Client: The target is the Pseudomonas flagellar biosynthesis protein FlgN: MPNATLLDITRHDIDLSEQLLALIEQEFQALSERQLERLESLLDTKQILLKQLDQHAQQRTALLQAHGLQVDLQGLQAYASRQPDGEELLAASNQLAQLMEQCKIRNVRNGQIIQANRFVVGKLLNVLQGTSAPTLYNRRGSQTGGGYQRPLSSA
The starting minibinder is: SEEEEEDEAFRAELEALAELIDDAGFDARSPVLIALLLLTIYFSRKYIRRVRRARRAASGGDDDEEEE
How does it sit?

Consultant: Its long second helix lies along the target's helices, from around Arg60 to Leu128, while its first helix covers target Lys104 to Arg118. The structures, and every verdict on whether binding rises, falls or holds, are computed rather than measured. Mutated residues are always the binder's, and the partners they touch are the target's. Each candidate is compared with the template, the best design so far.

Client: What about leucine in place of Asp27, which touches Val71, and phenylalanine in place of Leu36, which grazes Lys104, Asn107 and Val108?

Consultant: The candidate scores level with the template, which stays. Leu27 adds Asp72 and Phe36 rests on Asn107 and Val108, but losses elsewhere may offset this.

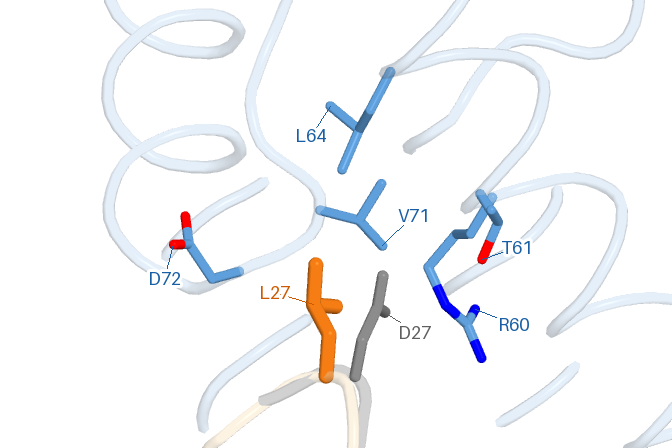
Leucine in place of Asp27 near target Val71 and Asp72, with the old side chain gray, the new orange and the target blue. Throughout, dashed lines are the polar contacts of just the one model drawn; only those that persist from model to model count as bonds in the text.

Client: And alanine in place of Leu14, methionine in place of Arg45 and glutamate in place of Arg55?

Consultant: Leu14 covers Val108, Gly111 and Gln112; Arg45 pairs with Asp44 and hydrogen-bonds to Gln47; Arg55 touches Leu36. The modelled interface deteriorates. Ala14 and Glu55 hold nothing steadily, and Met45 meets only Leu43, so lost packing and lost polar bonds may both matter.

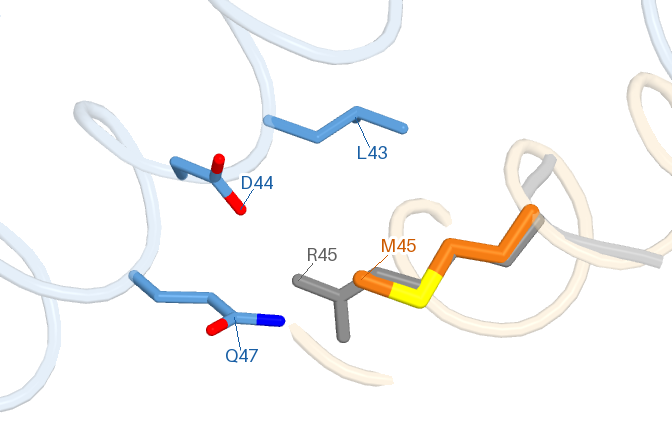
Methionine in place of Arg45, beside target Leu43, Asp44 and Gln47.

Client: Phenylalanine in place of both Leu14 and Leu36, on either side of target Val108?

Consultant: That is predicted to be harmless, without displacing the template. Both rings touch Val108 and Phe14 keeps Gly111, suggesting this surface accepts either hydrophobic shape.

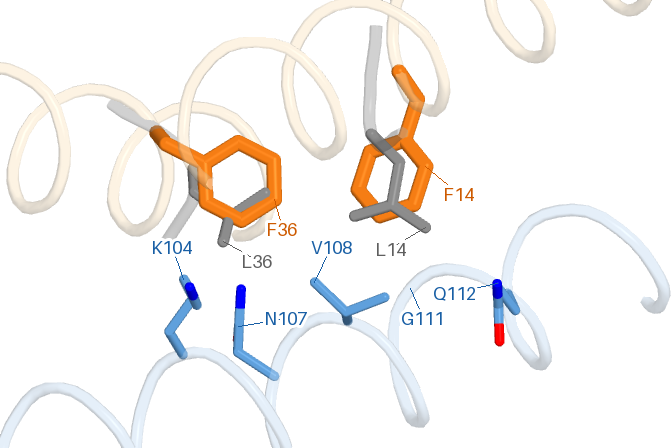
Phenylalanine in place of Leu14 and Leu36, around target Asn107, Val108 and Gly111.

Client: Suppose phenylalanine in place of Leu14 and leucine in place of Asp27 join valine in place of Ile21, which touches Lys104?

Consultant: This scores above the template and replaces it. Val21 keeps Lys104, Phe14 covers Val108 and Gly111, and Leu27 reaches Val71, Asp72 and Leu76. Fuller hydrophobic packing may help, though no mutation is isolated.

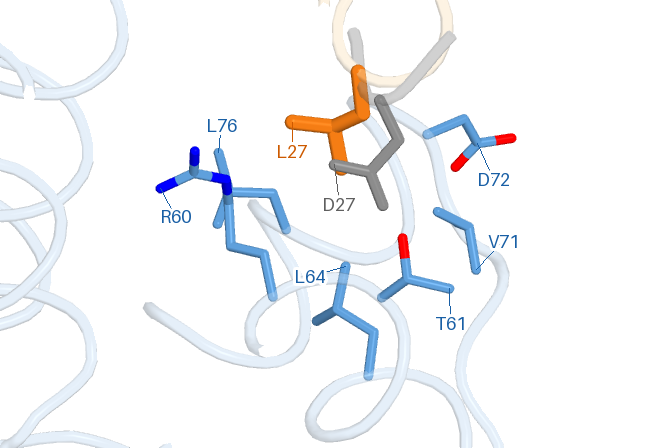
Leucine in place of Asp27, near target Val71, Asp72 and Leu76.

Client: Glutamate in place of Ser1, which has no steady partner, and alanine in place of Thr40, which hydrogen-bonds to Asn107?

Consultant: The pair is inferior by the score. Glu1 stays free and Ala40 hardly reaches Asn107, making the missing hydroxyl the likelier cause.

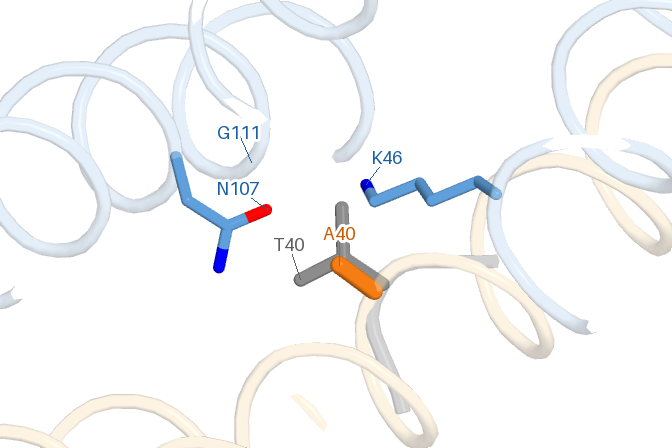
Alanine in place of Thr40, beside target Asn107.

Client: Tyrosine in place of Phe14, aspartate in place of Ile41 and tyrosine in place of Ala58?

Consultant: Phe14 covers Val108 and Gly111, Ile41 lies against Leu43, Lys46 and Gln47, and Ala58 skims Leu128. The result is a poorer predicted binder. Tyr14 adds hydrogen bonds to Asn107 and Val108's backbone, and Tyr58 leans on Leu128, but Asp41 keeps only Leu43. Burying a charge there may outweigh those gains.

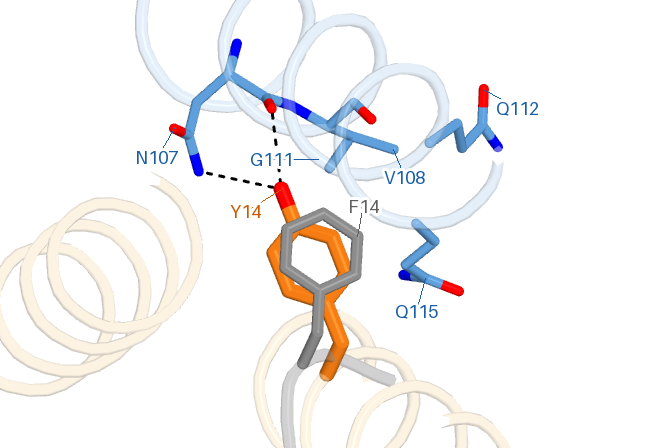
Tyrosine in place of Phe14, near target Asn107, Val108 and Gly111.

Client: Glycine in place of Asp7, proline in place of Arg52 and alanine in place of Arg53?

Consultant: Asp7 and Arg52 form salt bridges with Arg118 and Glu40 respectively, and Arg53 touches Leu125. The candidate scores far below the template, and its position cannot be modelled reliably. Besides removing both bridges, glycine and proline may destabilize the helices.

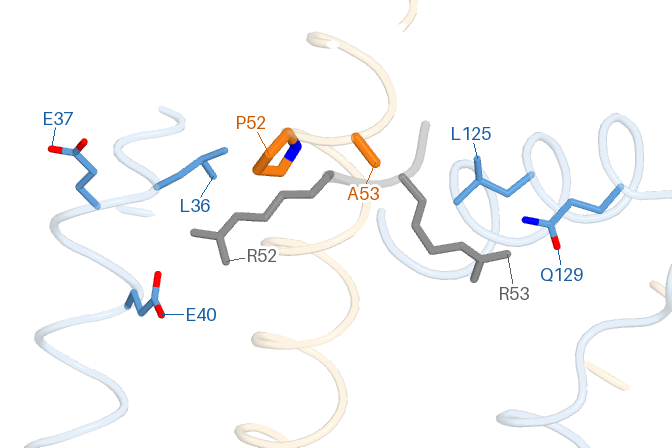
Proline in place of Arg52 and alanine in place of Arg53, near target Glu40 and Leu125.

Client: Aspartate in place of Glu68, on the free tail?

Consultant: The score is essentially unchanged, as is plausible when neither acid engages the target. The template stays.

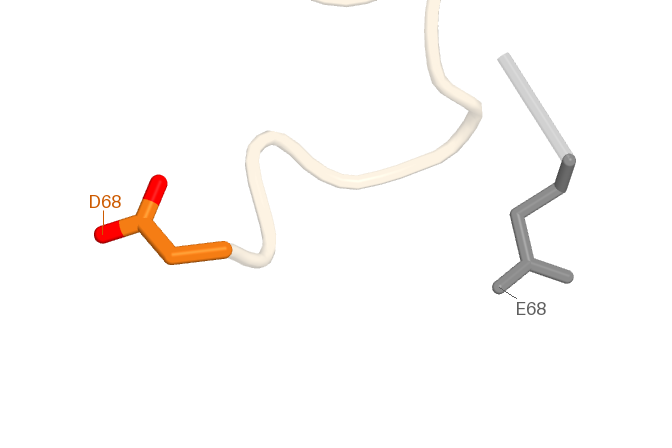
Aspartate in place of Glu68, with the old binder overlaid on the new pose and no target residue close enough to draw.

Client: Glutamate in place of Pro31, also without a steady partner?

Consultant: The modelled interface improves, and this becomes the template. Glu31 only brushes Ala57, which explains little. Removing proline may steady the second helix, whose Tyr47 now also reaches target Leu39.

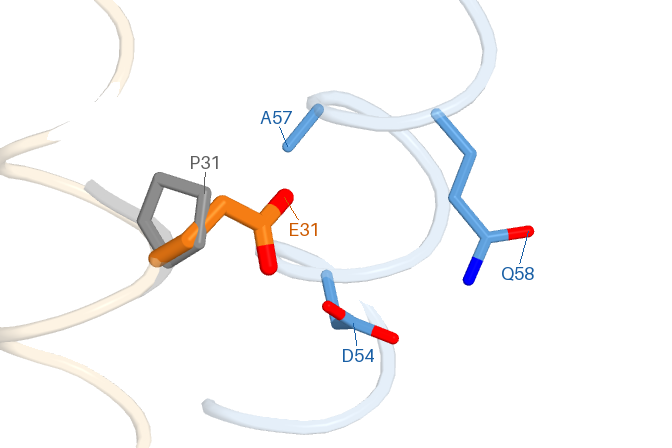
Glutamate in place of Pro31, near target Asp54 and Ala57.

Client: Leucine in place of Glu3, which skims Arg118 and Leu125, with phenylalanine in place of Leu36, now just grazing Asn107?

Consultant: The pair is superior by the score and is carried forward. Leu3 settles on Gly122 and Leu125, while Phe36 spans Lys104, Asn107 and Val108. Both plausibly bury more nonpolar surface, but Phe36 appears in two neutral candidates, so it may need the right context.

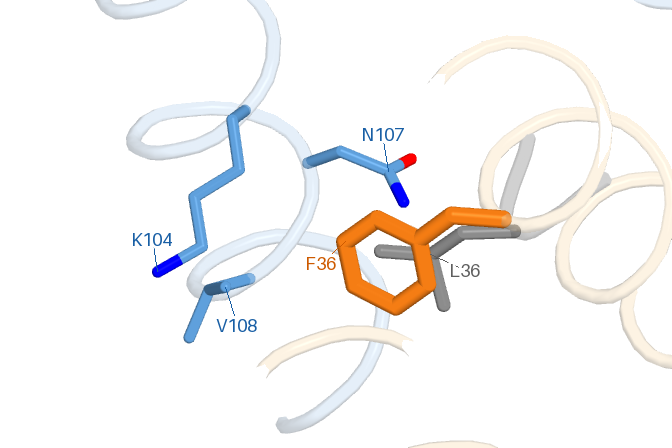
Phenylalanine in place of Leu36, beside target Lys104, Asn107 and Val108.

Client: Tryptophan in place of Phe10, which contacts Ile114, Gln115 and Arg118, and glutamate in place of Lys46, which brushes Arg118?

Consultant: Together they are predicted to be harmful. Trp10 touches Gly111 and Gln115, Glu46 remains marginal, and binder Glu6 loses its bridge to Arg118. The larger ring may fit poorly.

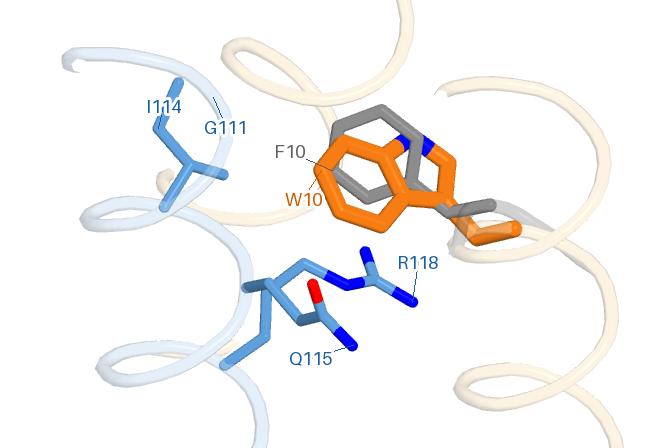
Tryptophan in place of Phe10, near target Ile114, Gln115 and Arg118.

Client: Histidine in place of both Phe36, on Lys104, Asn107 and Val108, and Phe43, against Arg118?

Consultant: This scores below the template. His36 hardly reaches Asn107 and Val108, and His43 hydrogen-bonds to Arg118 but no longer packs against it. Smaller, polar rings probably cover these surfaces less well.

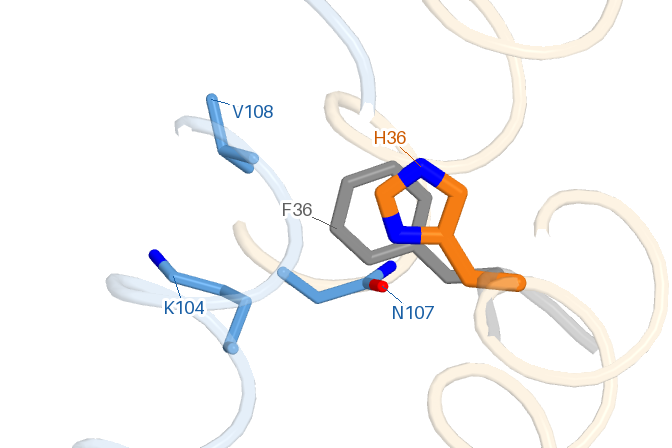
Histidine in place of Phe36, near target Lys104, Asn107 and Val108.

Client: Histidine in place of Ile41, against Leu43, Lys46 and Gln47?

Consultant: It is predicted to be harmless, and the template stands. His41 retains Leu43 and Gln47, while binder Ser44 gains a hydrogen bond to target Glu27. This partly polar site seems to tolerate a polar ring.

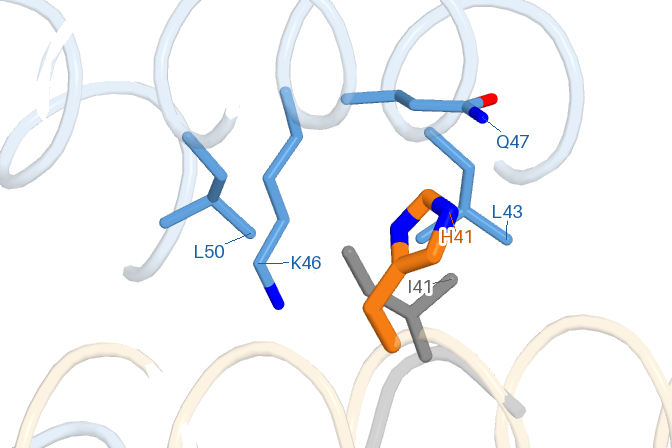
Histidine in place of Ile41, beside target Leu43, Lys46 and Gln47.

Client: Tyrosine in place of Ala57, which touches Leu128?

Consultant: The two score about equally, so alanine stays. Tyr57 adds Gln129, but contact at this edge apparently contributes little.

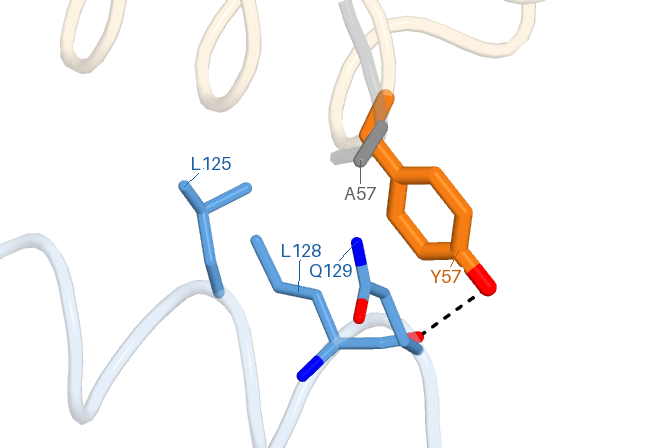
Tyrosine in place of Ala57, near target Leu128 and Gln129.

Client: Phenylalanine in place of Leu33, on Met100 and Lys104?

Consultant: That makes a poorer predicted binder. Phe33 additionally reaches Leu20 and Cys103, yet binder Ser30 loses Met100. The ring may crowd a site that suits leucine.

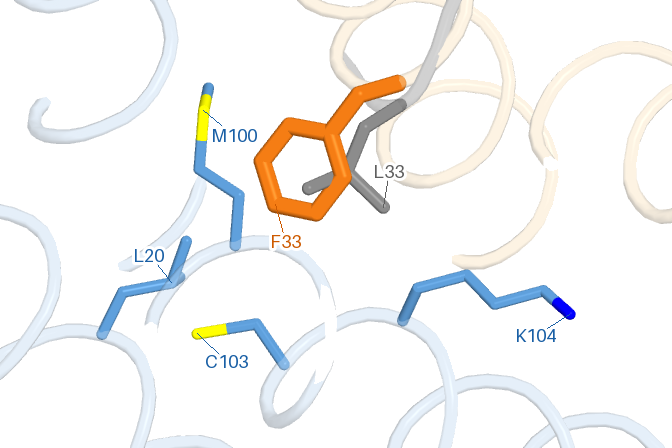
Phenylalanine in place of Leu33, among target Leu20, Met100, Cys103 and Lys104.

Client: Alanine in place of Phe10, on Ile114, Gln115 and Arg118, with aspartate in place of Glu31, which skims Ala57 and Thr61?

Consultant: The modelled interface deteriorates sharply. Ala10 scarcely reaches Gln115 and Arg118, Asp31 remains marginal, and binder Glu6 and Arg11 lose their partners. The missing ring probably loosens the first helix, though aspartate's weaker helix preference could contribute.

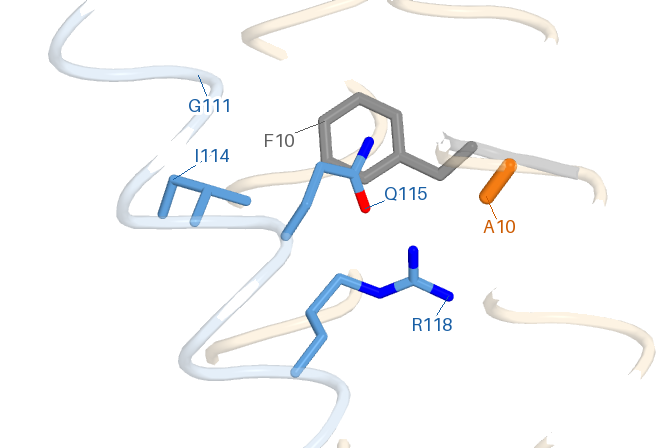
Alanine in place of Phe10, near target Ile114, Gln115 and Arg118.

Client: Asparagine in place of Ser30, arginine in place of Leu33 and lysine in place of Arg53?

Consultant: Ser30 and Leu33 share Met100, Leu33 also meets Lys104, and Arg53 touches Leu125 and hydrogen-bonds to Gln129. The candidate is far inferior by the score. Asn30 keeps Met100 and Arg33 gains a salt bridge with Glu101, but Lys53 loses Gln129. A bulky, charged side chain at Met100 may cost more than the bridge returns.

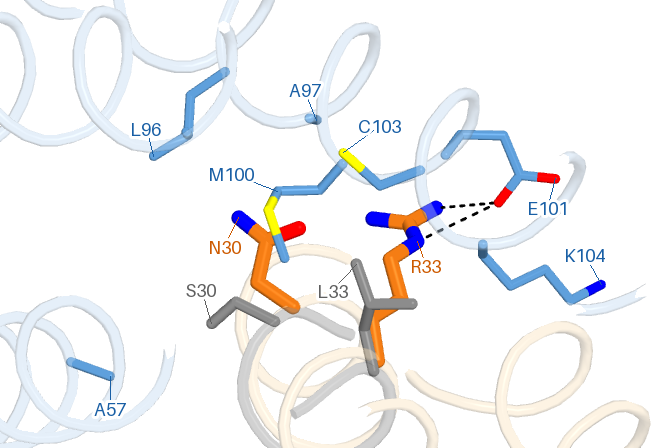
Arginine in place of Leu33 and asparagine in place of Ser30, near target Met100, Glu101 and Lys104.

Client: Tyrosine in place of Phe14, leucine in place of Tyr47 and methionine in place of Arg52?

Consultant: Phe14 covers Val108 and Gly111; Tyr47 spans Leu31, Leu39, Ile114, Asn117 and Arg118; Arg52 bridges Glu37 and Glu40. The set is predicted to be very harmful. Tyr14 gains hydrogen bonds but leaves Val108, Leu47 misses Leu31 and Leu39, and Met52 forms neither bridge. Any of these losses could contribute.

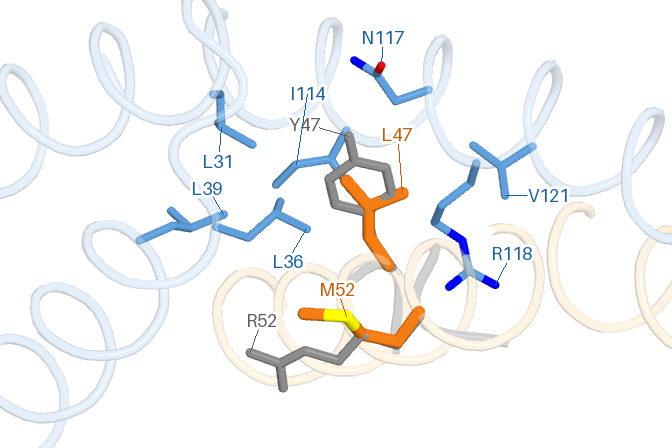
Leucine in place of Tyr47 and methionine in place of Arg52, near target Leu31, Leu39 and Ile114.

Client: Which design comes out best?

Consultant: The template carrying Leu3, Phe14, Val21, Leu27, Glu31 and Phe36. It scores far above the start, with a confidently predicted interface: SELEEEDEAFRAEFEALAELVDDAGFLARSEVLIAFLLLTIYFSRKYIRRVRRARRAASGGDDDEEEE

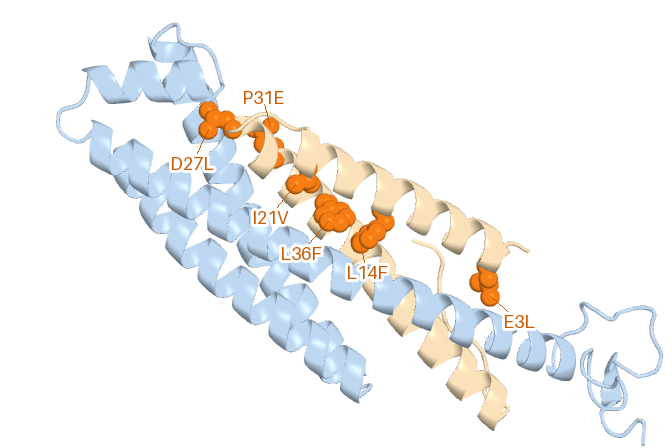
The final complex, with the target pale blue, the binder pale orange and side chains differing from the start as orange spheres.

Client: What does this target want from a binder?

Consultant: The predictions favor hydrophobic side chains along unbroken helices: binder Phe10 by target Ile114, Phe14 and Phe36 around Val108, Leu33 on Met100, Leu27 by Leu76, Leu3 on Leu125, and Tyr47 reaching Leu31 and Leu39. They also favor keeping polar partners: binder Thr40 for target Asn107, Glu6 and Asp7 for Arg118, and Arg45 and Arg52 for the acids from Glu37 to Asp44. Much of this rests on grouped mutations. Positions 57 and 68 show latitude, and 41 accepts histidine. The predictions argue against proline in the second helix, enlarging Leu33, resizing Phe10, and trading close packing for extra polar bonds.